# Fitting a minibinder to a CheW-like surface

How do you hold on to a surface made largely of small hydrophobic side chains and exposed backbone? The nonpolar groups need covering, yet any backbone you bury gives up its water and needs a new hydrogen-bond partner. That is the problem posed by today's target, a bacterial CheW-like domain-containing protein.

Here is the target: MAVHEPEARQSYLVFACGSSWYAVPADSAAEVVTFPELTRVPGAPAHLLGVFAHRGEVIPVVDMGLLVGGASQSSRRAVLVRLPRGTLALTATTVAGVSPVTGALEPLGSAGVQVHLRGPAKSGPRDVAVIDPEGLFDHLSQGA

And here is our starting minibinder, 89 residues long: SSSAEFLRRMFIGPDNVPDEEIDAFFDRLVDLAEEDPEIVMRFASALGPEFAKELAEELREARDNEEAKEAAKRVLRSARRRLKARQAQ

The two are predicted to dock like this:
């Protein structure tokens, strides 16, 4: 059965990186952390800021600003997104909390990372891009 | 373990990584080994299963924390040399 997102039955963790707002399914959002000094990974793309050890896991930190083709946002906070294949840390400048999201959940673009961001969608008055965590993980794991 | 596979895929390939980036990475791992030599095992899967196996063996044979630090540094120096040699091919 294909995954779908029923409007009223799923909650999202809503956060910002800079002026852009994102939503990730709450059941995938493990926690919000302040990450320590990162270990940079040689040869990694610019949006992979580095890795850190957390509770027995090595977690990559992805700069959401650089990932979407914008400017890096200076932040030591991240939303941890837990997936069967591993945990990602997505940088966040503001975390709004868990709320419903409404709207169309169509890919925002036809190529690159935009295939894995969904909308147009809203959390209250905010326009948000809904992250497809499995798709994002696949995108990042393929490198370029 | 799954996150380590993700990181290894991002590191795989014949990319021309500047020596300074390789050195900075291994210098950072040496610093982590000084703090807690077992934490380096958490990064080991990103460098490959051979590295992880070698490090685990060396740490298991260490008699105390100072021996574990030196063992971790020794394995890290060897891994750095192998990575640079492989990249130069």
């Amino acid at each position: 059965m294909a995954v779908h997102e029923p409007e009223a039955r799923q909650s999202y963790l809503v956060f910002a990186c800079g002026s852009s707002w994102y939503a990730v399914p709450a059941d995938s959002a493990a926690e919000v952390v302040t990450f320590p000094e990162l270990t940079r990974v040689p040869g990694a793309p610019a949006h992979l800021l580095g890795v850190f050890a957390h509770r027995g896991e090595v977690i990559p930190v992805v700069d959401m600003g650089l990932l979407v083709g914008g400017a890096s946002q200076s932040s030591r906070r991240a939303v941890l997104v837990r997936l069967p294949r591993g945990t990602l840390a997505l940088t966040a400048t503001t975390v709004a909390g868990v709320s419903p999201v409404t709207g169309a959940l169509e890919p925002l673009g036809s190529a690159g990372v935009q295939v894995h961001l969904r909308g147009p969608a809203k959390s209250g008055p905010r326009d948000v891009a809904v992250i497809d965590p499995e798709g994002l993980f696949d995108h990042l794991s393929q490198g370029a | 373990s799954s996150s380590a596979e993700f990181l290894r895929r991002m590191f795989i390939g014949p990319d021309n990584v500047p020596d300074e980036e390789i050195d900075a990475f291994f210098d950072r791992l040496v610093d982590l080994a000084e703090e807690d030599p077992e934490i380096v095992m958490r990064f080991a899967s990103a460098l490959g299963p051979e590295f992880a196996k070698e490090l685990a063996e060396e740490l298991r044979e260490a008699r105390d924390n100072e021996e574990a630090k030196e063992a971790a540094k020794r394995v890290l120096r060897s891994a750095r040399r192998r990575l640079k040699a492989r990249q130069a091919q």

Every structure and outcome I describe comes from computation, and none from experiment. Substitutions are always in the binder, and each variant is built on the current lead and compared with it.

## The rim around the target's Pro42 and Thr87

We begin with phenylalanine 11 to lysine and isoleucine 39 to lysine. Phe11, in a loop, rests on the target's Pro42, and Ile39, in helix 3, on its Ala53. Predicted binding is reduced, and no reliable pose emerges. Charges may suit these nonpolar partners poorly, though we cannot separate the two.

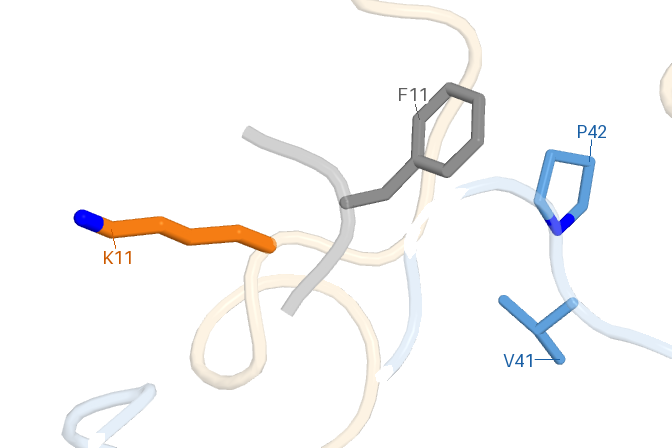
Phenylalanine 11 to lysine, with the old side chain gray, the new one orange, and the target's Val41 and Pro42 blue. These views use one predicted model apiece and draw its polar contacts as dashes; the text follows the consensus of the predictions, so the two can differ.

Now take phenylalanine 11 to asparagine alone, at that same proline contact. Swapping it in leaves a weaker predicted binder, with no dependable placement. A small amide probably cannot cover proline as an aromatic face does.

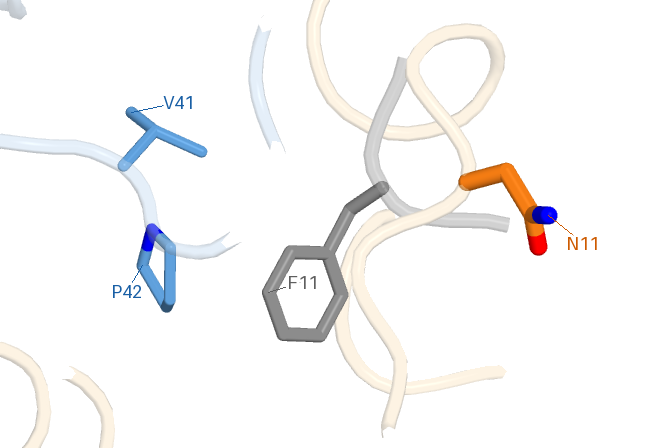
Phenylalanine 11 to asparagine, beside the target's Val41 and Pro42.

Next is serine 3 to aspartate. Ser3, in helix 1, hydrogen-bonds to the backbone of the target's Thr87. Engagement is predicted to be impaired, and the pose is uncertain. Perhaps a larger, charged group fits badly this close to backbone.

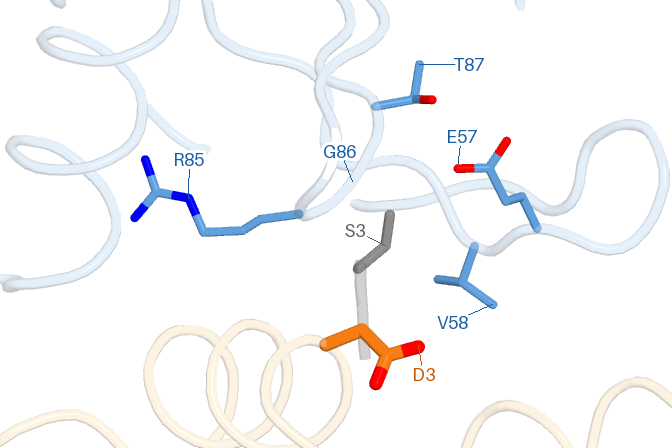
Serine 3 to aspartate, overlaid on the lead's pose near the target's Arg85, Gly86 and Thr87.

Consider arginine 28 to histidine, where helix 2 leans on the target's Thr39. With histidine in place, the target is engaged worse in the prediction, and no convincing complex forms. Histidine may lack the reach.

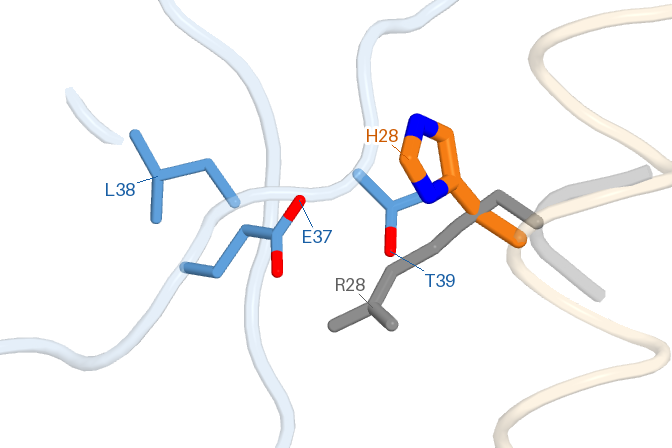
Arginine 28 to histidine, facing the target's Glu37, Leu38 and Thr39.

Now we pair serine 3 to tyrosine, at the target's Thr87, with isoleucine 22 to leucine, a helix 2 position that only grazes its Pro42. This variant is predicted to bind worse, and its position is unresolved. Crowding by tyrosine is one possibility.

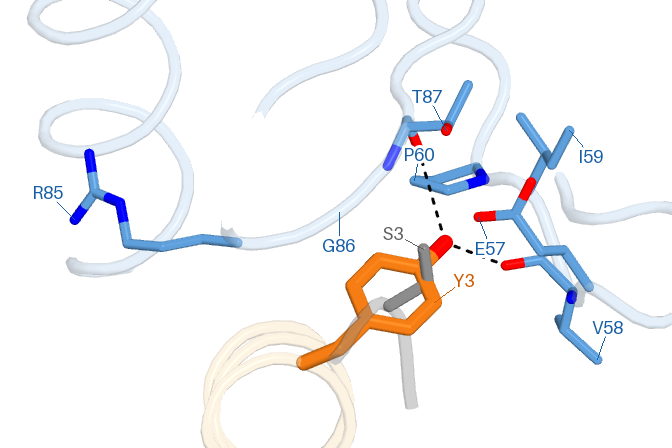
Serine 3 to tyrosine, near the target's Val58, Arg85 and Thr87.

## Helix 1 and the neighbouring hydrophobic contacts

Phe6 lies against the target's Pro60, Leu88, Phe137, Leu140 and Ser141. We change phenylalanine 6 to arginine, and phenylalanine 11, over the target's Pro42, to leucine. Computed binding falls, with no trustworthy pose. I suspect the charge in a greasy patch, but two rings disappear together.

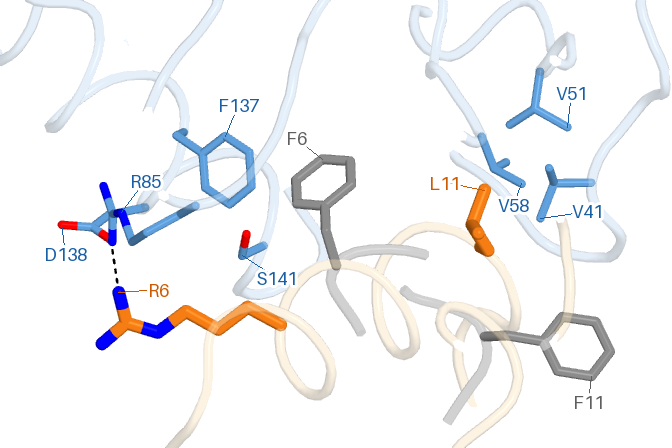
Phenylalanine 6 to arginine and phenylalanine 11 to leucine, with the target's Val41, Val51 and Phe137.

Then come serine 2 to phenylalanine and phenylalanine 25 to leucine. Ser2 touches the target's Arg85, while Phe25 spans its Thr39 and Pro42. The swap gives a weaker predicted binder that cannot be placed securely. Either added bulk or lost coverage could be responsible.

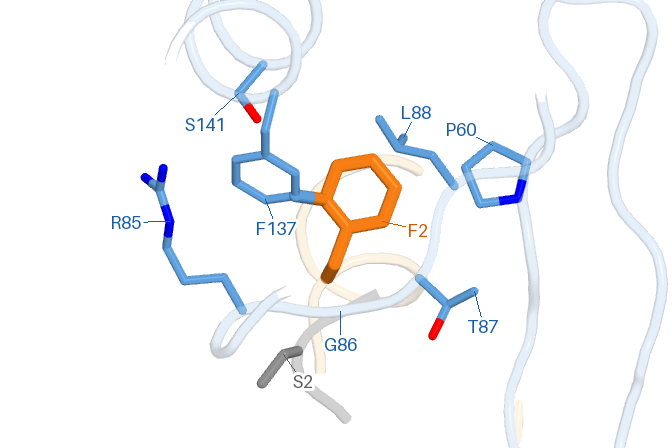
Serine 2 to phenylalanine, near the target's Arg85, Thr87 and Phe137.

What about isoleucine 22 to valine, trimming that glancing contact with the target's Pro42? Engagement is expected to suffer, and the pose is again doubtful. So marginal a contact does not explain the result.

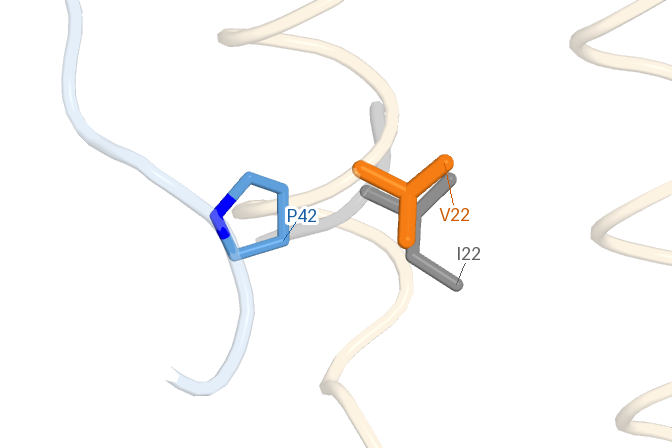
Isoleucine 22 to valine, near the target's Pro42.

Here we combine phenylalanine 6 to tyrosine, leucine 7 to isoleucine and phenylalanine 43 to methionine. Phe6 covers the target's Pro60 patch, Leu7 and Phe43 share its Val51 and Val58, and Phe43 also reaches its Thr39. The modelled variant engages the target worse than the lead, without a settled pose. These substitutions are conservative, so shape may matter, though none is isolated.

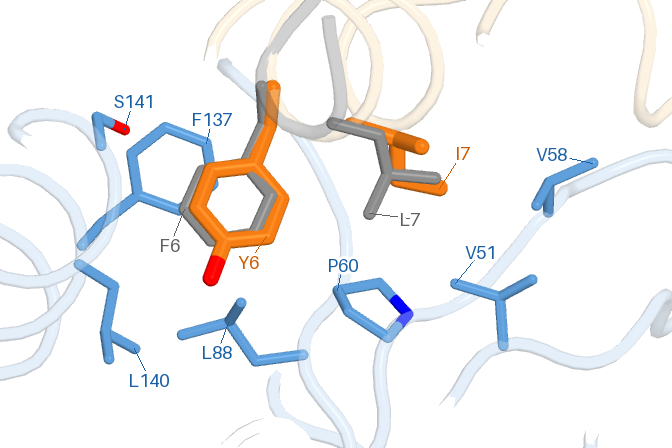
Phenylalanine 6 to tyrosine and leucine 7 to isoleucine, against the target's Val51, Val58, Pro60 and Leu140.

Try phenylalanine 6 to histidine alone, in the same patch. The interface is predicted to bind worse, with no clear arrangement. A smaller, more polar ring probably covers these hydrophobic residues poorly. The starting design is still our lead.

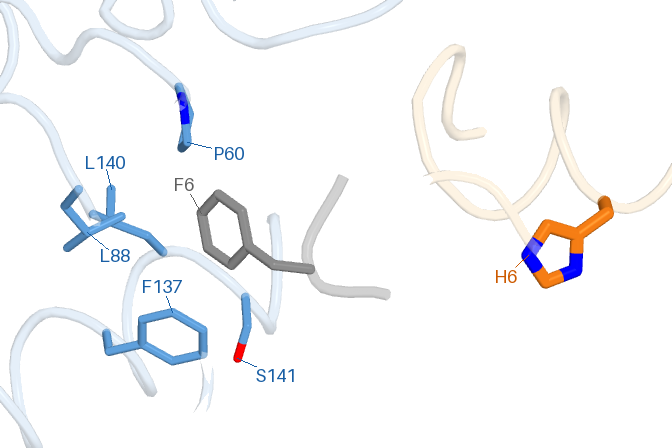
Phenylalanine 6 to histidine, overlaid on the lead's pose by the target's Pro60, Phe137 and Leu140.

Now take phenylalanine 6 to tyrosine, valine 17 to histidine and glycine 48 to isoleucine. Phe6 sits in its usual patch, the loop residue Val17 touches the target's Pro42 and Gly43, and Gly48, also in a loop, has no steady partner. Predicted binding improves greatly, and this becomes the current lead.

Tyr6 packs on the target's Leu48, Pro60 and Leu140, His17 keeps only Pro42, and the binder's Ile48 makes no lasting contact. Helix 3 also gains, with Phe43 reaching the target's Phe52 and Ala53, and Ala46 its Val58. The binder may be seated better overall. Tyrosine appeared in a losing variant too, so we cannot simply credit it.

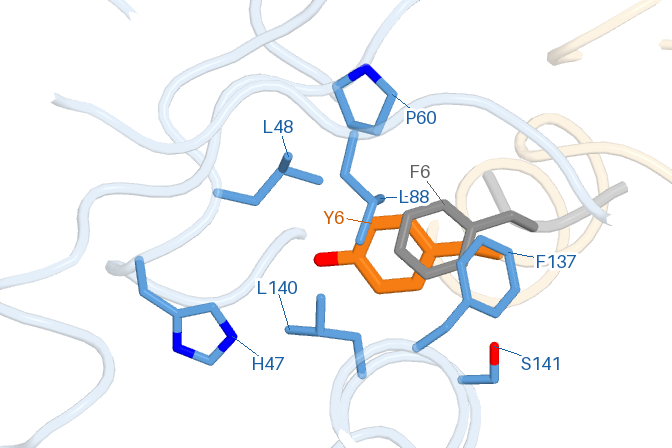
Phenylalanine 6 to tyrosine, among the target's Leu48, Pro60 and Leu140.

On this lead we make serine 3 to aspartate, leucine 7 to isoleucine and methionine 10 to phenylalanine. Ser3 now meets the target's Arg85 backbone and Phe137, Leu7 its Val51 and Pro60, and Met10 its Ala44, Pro45 and Leu48. The result is a far weaker predicted binder with no credible pose, and we discard it. Aspartate already lost alone, and the other two may add strain.

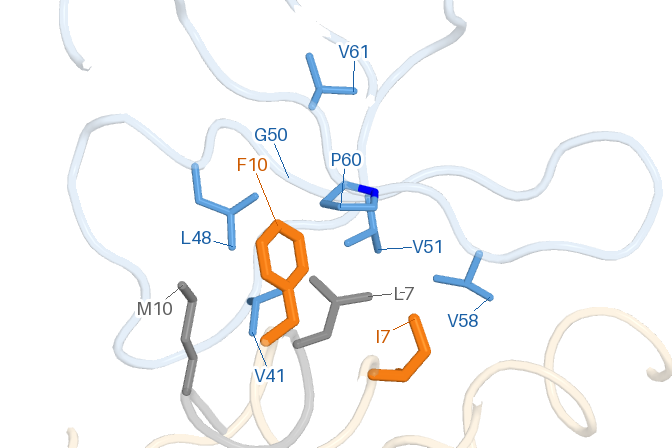
Methionine 10 to phenylalanine and leucine 7 to isoleucine, overlaid on the lead's pose near the target's Leu48, Val51 and Pro60.

## Helix 3 and the connecting loop

Next are histidine 17 to valine, a reversal over the target's Pro42, and alanine 44 to leucine, a helix 3 position without steady target contact. Engagement is predicted to be enhanced, so we carry both forward. Val17 touches the target's Pro42 and Gly43 again, while Leu44 stays clear. Valine may fit that loop better, or leucine may firm up the binder.

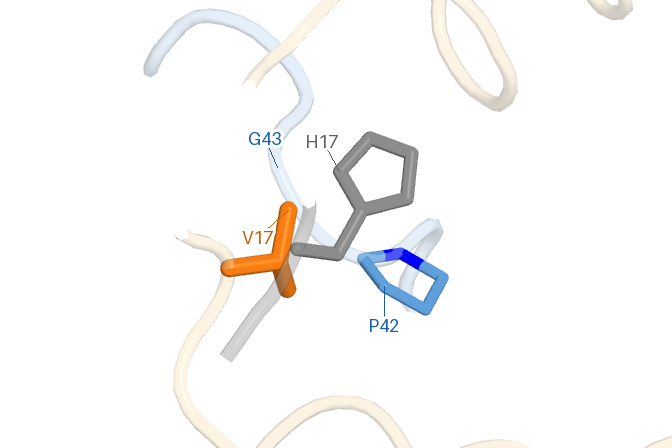
Histidine 17 to valine, against the target's Pro42 and Gly43.

Then comes methionine 41 to leucine, also in helix 3 and also lacking a regular partner on the target. With leucine in place, computed engagement is better, and we adopt it. Leu41 makes no steady contact either, but Ser3 picks up the target's Gly86. The effect seems indirect, perhaps through the binder's own packing.

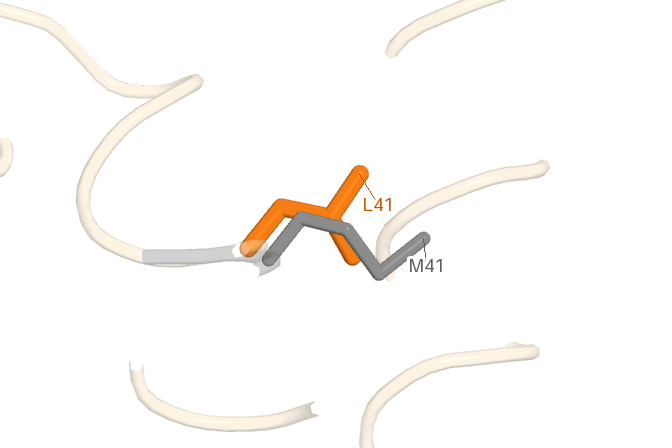
Methionine 41 to leucine, with no target residue close enough to draw.

## Across the face, from the target's Glu37 to Leu140

Now we make tyrosine 6 to lysine, methionine 10 to tyrosine and arginine 28 to serine. Tyr6 covers the target's Leu48, Pro60 and Leu140, and Met10 its Pro45 and Leu48. Arg28 forms a salt bridge with its Glu37 and hydrogen-bonds to Thr39 and the Glu37 backbone. This variant is predicted to bind far worse.

Lys6 packs only on the target's Phe137, and Ser28 merely brushes its Thr39. Tyr10 finds hydrogen bonds to the target's Gly143 and Ala144 backbone, but Ser3 loses its bond to Arg85 and Leu7 leaves Val51. The new bonds apparently cannot repay those losses.

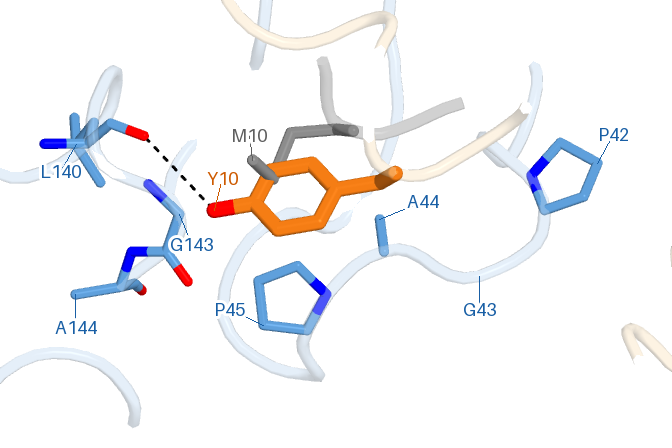
Methionine 10 to tyrosine, near the target's Pro45, Gly143 and Ala144.

Take phenylalanine 25 to isoleucine with arginine 28 to glutamine. The ring covers the target's Thr39 and Pro42, and the arginine holds its Glu37 and Thr39. Predicted binding drops sharply, and no firm pose remains. Glutamine cannot form a salt bridge and isoleucine offers less surface, so both may contribute.

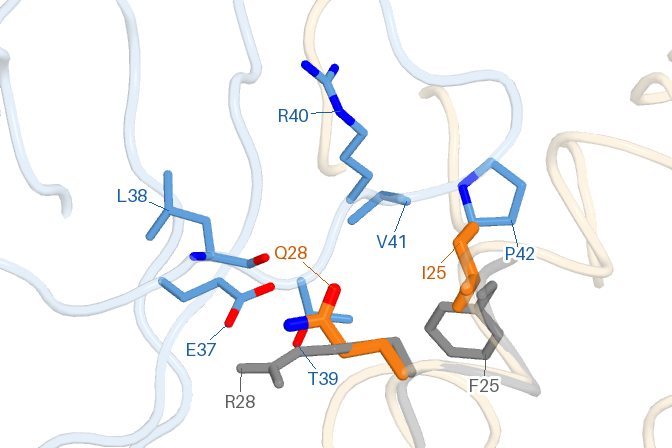
Arginine 28 to glutamine and phenylalanine 25 to isoleucine, overlaid on the lead's pose by the target's Glu37, Thr39 and Pro42.

Next we try leucine 7 to aspartate and methionine 10 to histidine, where the old residues cover the target's Val51, Pro60, Pro45 and Leu48. Swapping these in leaves a much weaker predicted binder. Asp7 has no stable partner, and His10 turns to the target's Ser141 and Gln142, bonding to the serine's backbone. Tyr6 also loses the target's Pro60. Polar groups seem to pull away from this hydrophobic surface.

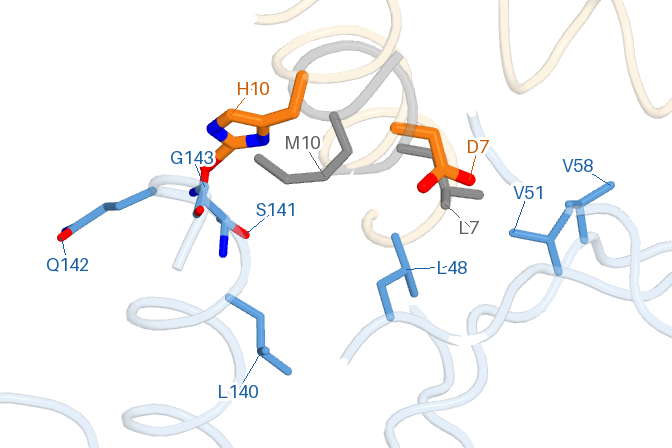
Methionine 10 to histidine and leucine 7 to aspartate, with the target's Leu48, Val51, Ser141 and Gln142.

Consider phenylalanine 11 to methionine with isoleucine 12 to tyrosine. Phe11 covers the target's Val41 and Pro42, and Ile12 packs on that proline and shares a backbone hydrogen bond with it. Engagement is predicted to be impaired. Met11 keeps both partners, but Tyr12 disengages. Met10 trades the target's Leu48 for Ala44, and Glu21 comes against its Pro42. The lost backbone bond is a plausible cause, though not an isolated one.

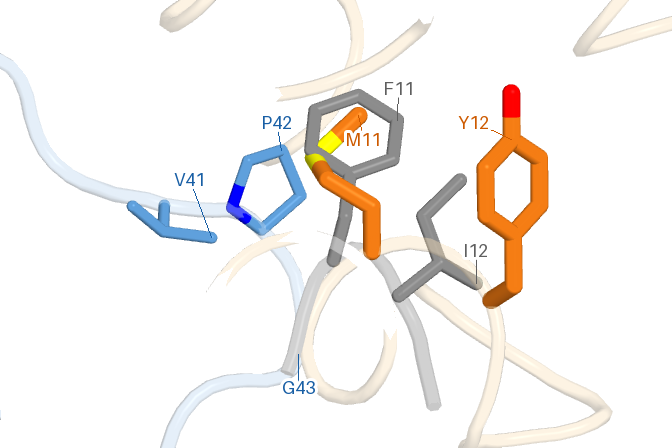
Phenylalanine 11 to methionine and isoleucine 12 to tyrosine, along the target's Val41, Pro42 and Gly43.

## What this target wants

The best design is the lead that gained Leu41. It carries Tyr6, Leu41, Leu44 and Ile48, with Val17 restored. Its modelled interface is confident, and it is predicted to bind far better than the start.

Here is its sequence: SSSAEYLRRMFIGPDNVPDEEIDAFFDRLVDLAEEDPEIVLRFLSALIPEFAKELAEELREARDNEEAKEAAKRVLRSARRRLKARQAQ

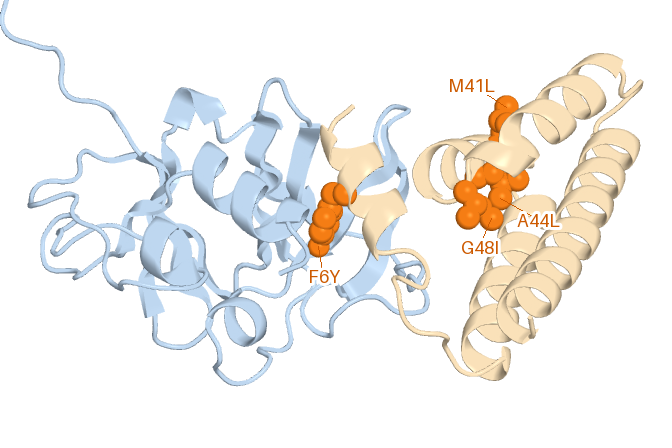
The final complex, with the target pale blue, the binder pale orange, and side chains that differ from the start as orange spheres.

The predictions favor a large aromatic ring at binder position 6, with leucine at 7 and methionine at 10, covering the target's Pro45, Leu48, Val51, Pro60 and Leu140. They favor surrounding its Pro42 with Phe11, Ile12, Val17 and Phe25, while Phe43 spans the strands at its Val51 and Val58.

At the edges, they favor a small serine at position 3 beside the target's Arg85, Ile12's backbone bond to its Pro42, and a long, positive arginine at 28 facing its Glu37. Behind the interface they favor leucine at binder position 41, and possibly the hydrophobic residues at 44 and 48, which arrive with other substitutions.

What they suggest avoiding is charged or small polar groups on the hydrophobic patches, a shorter side chain at 28, and new hydrogen bonds bought at the cost of existing packing.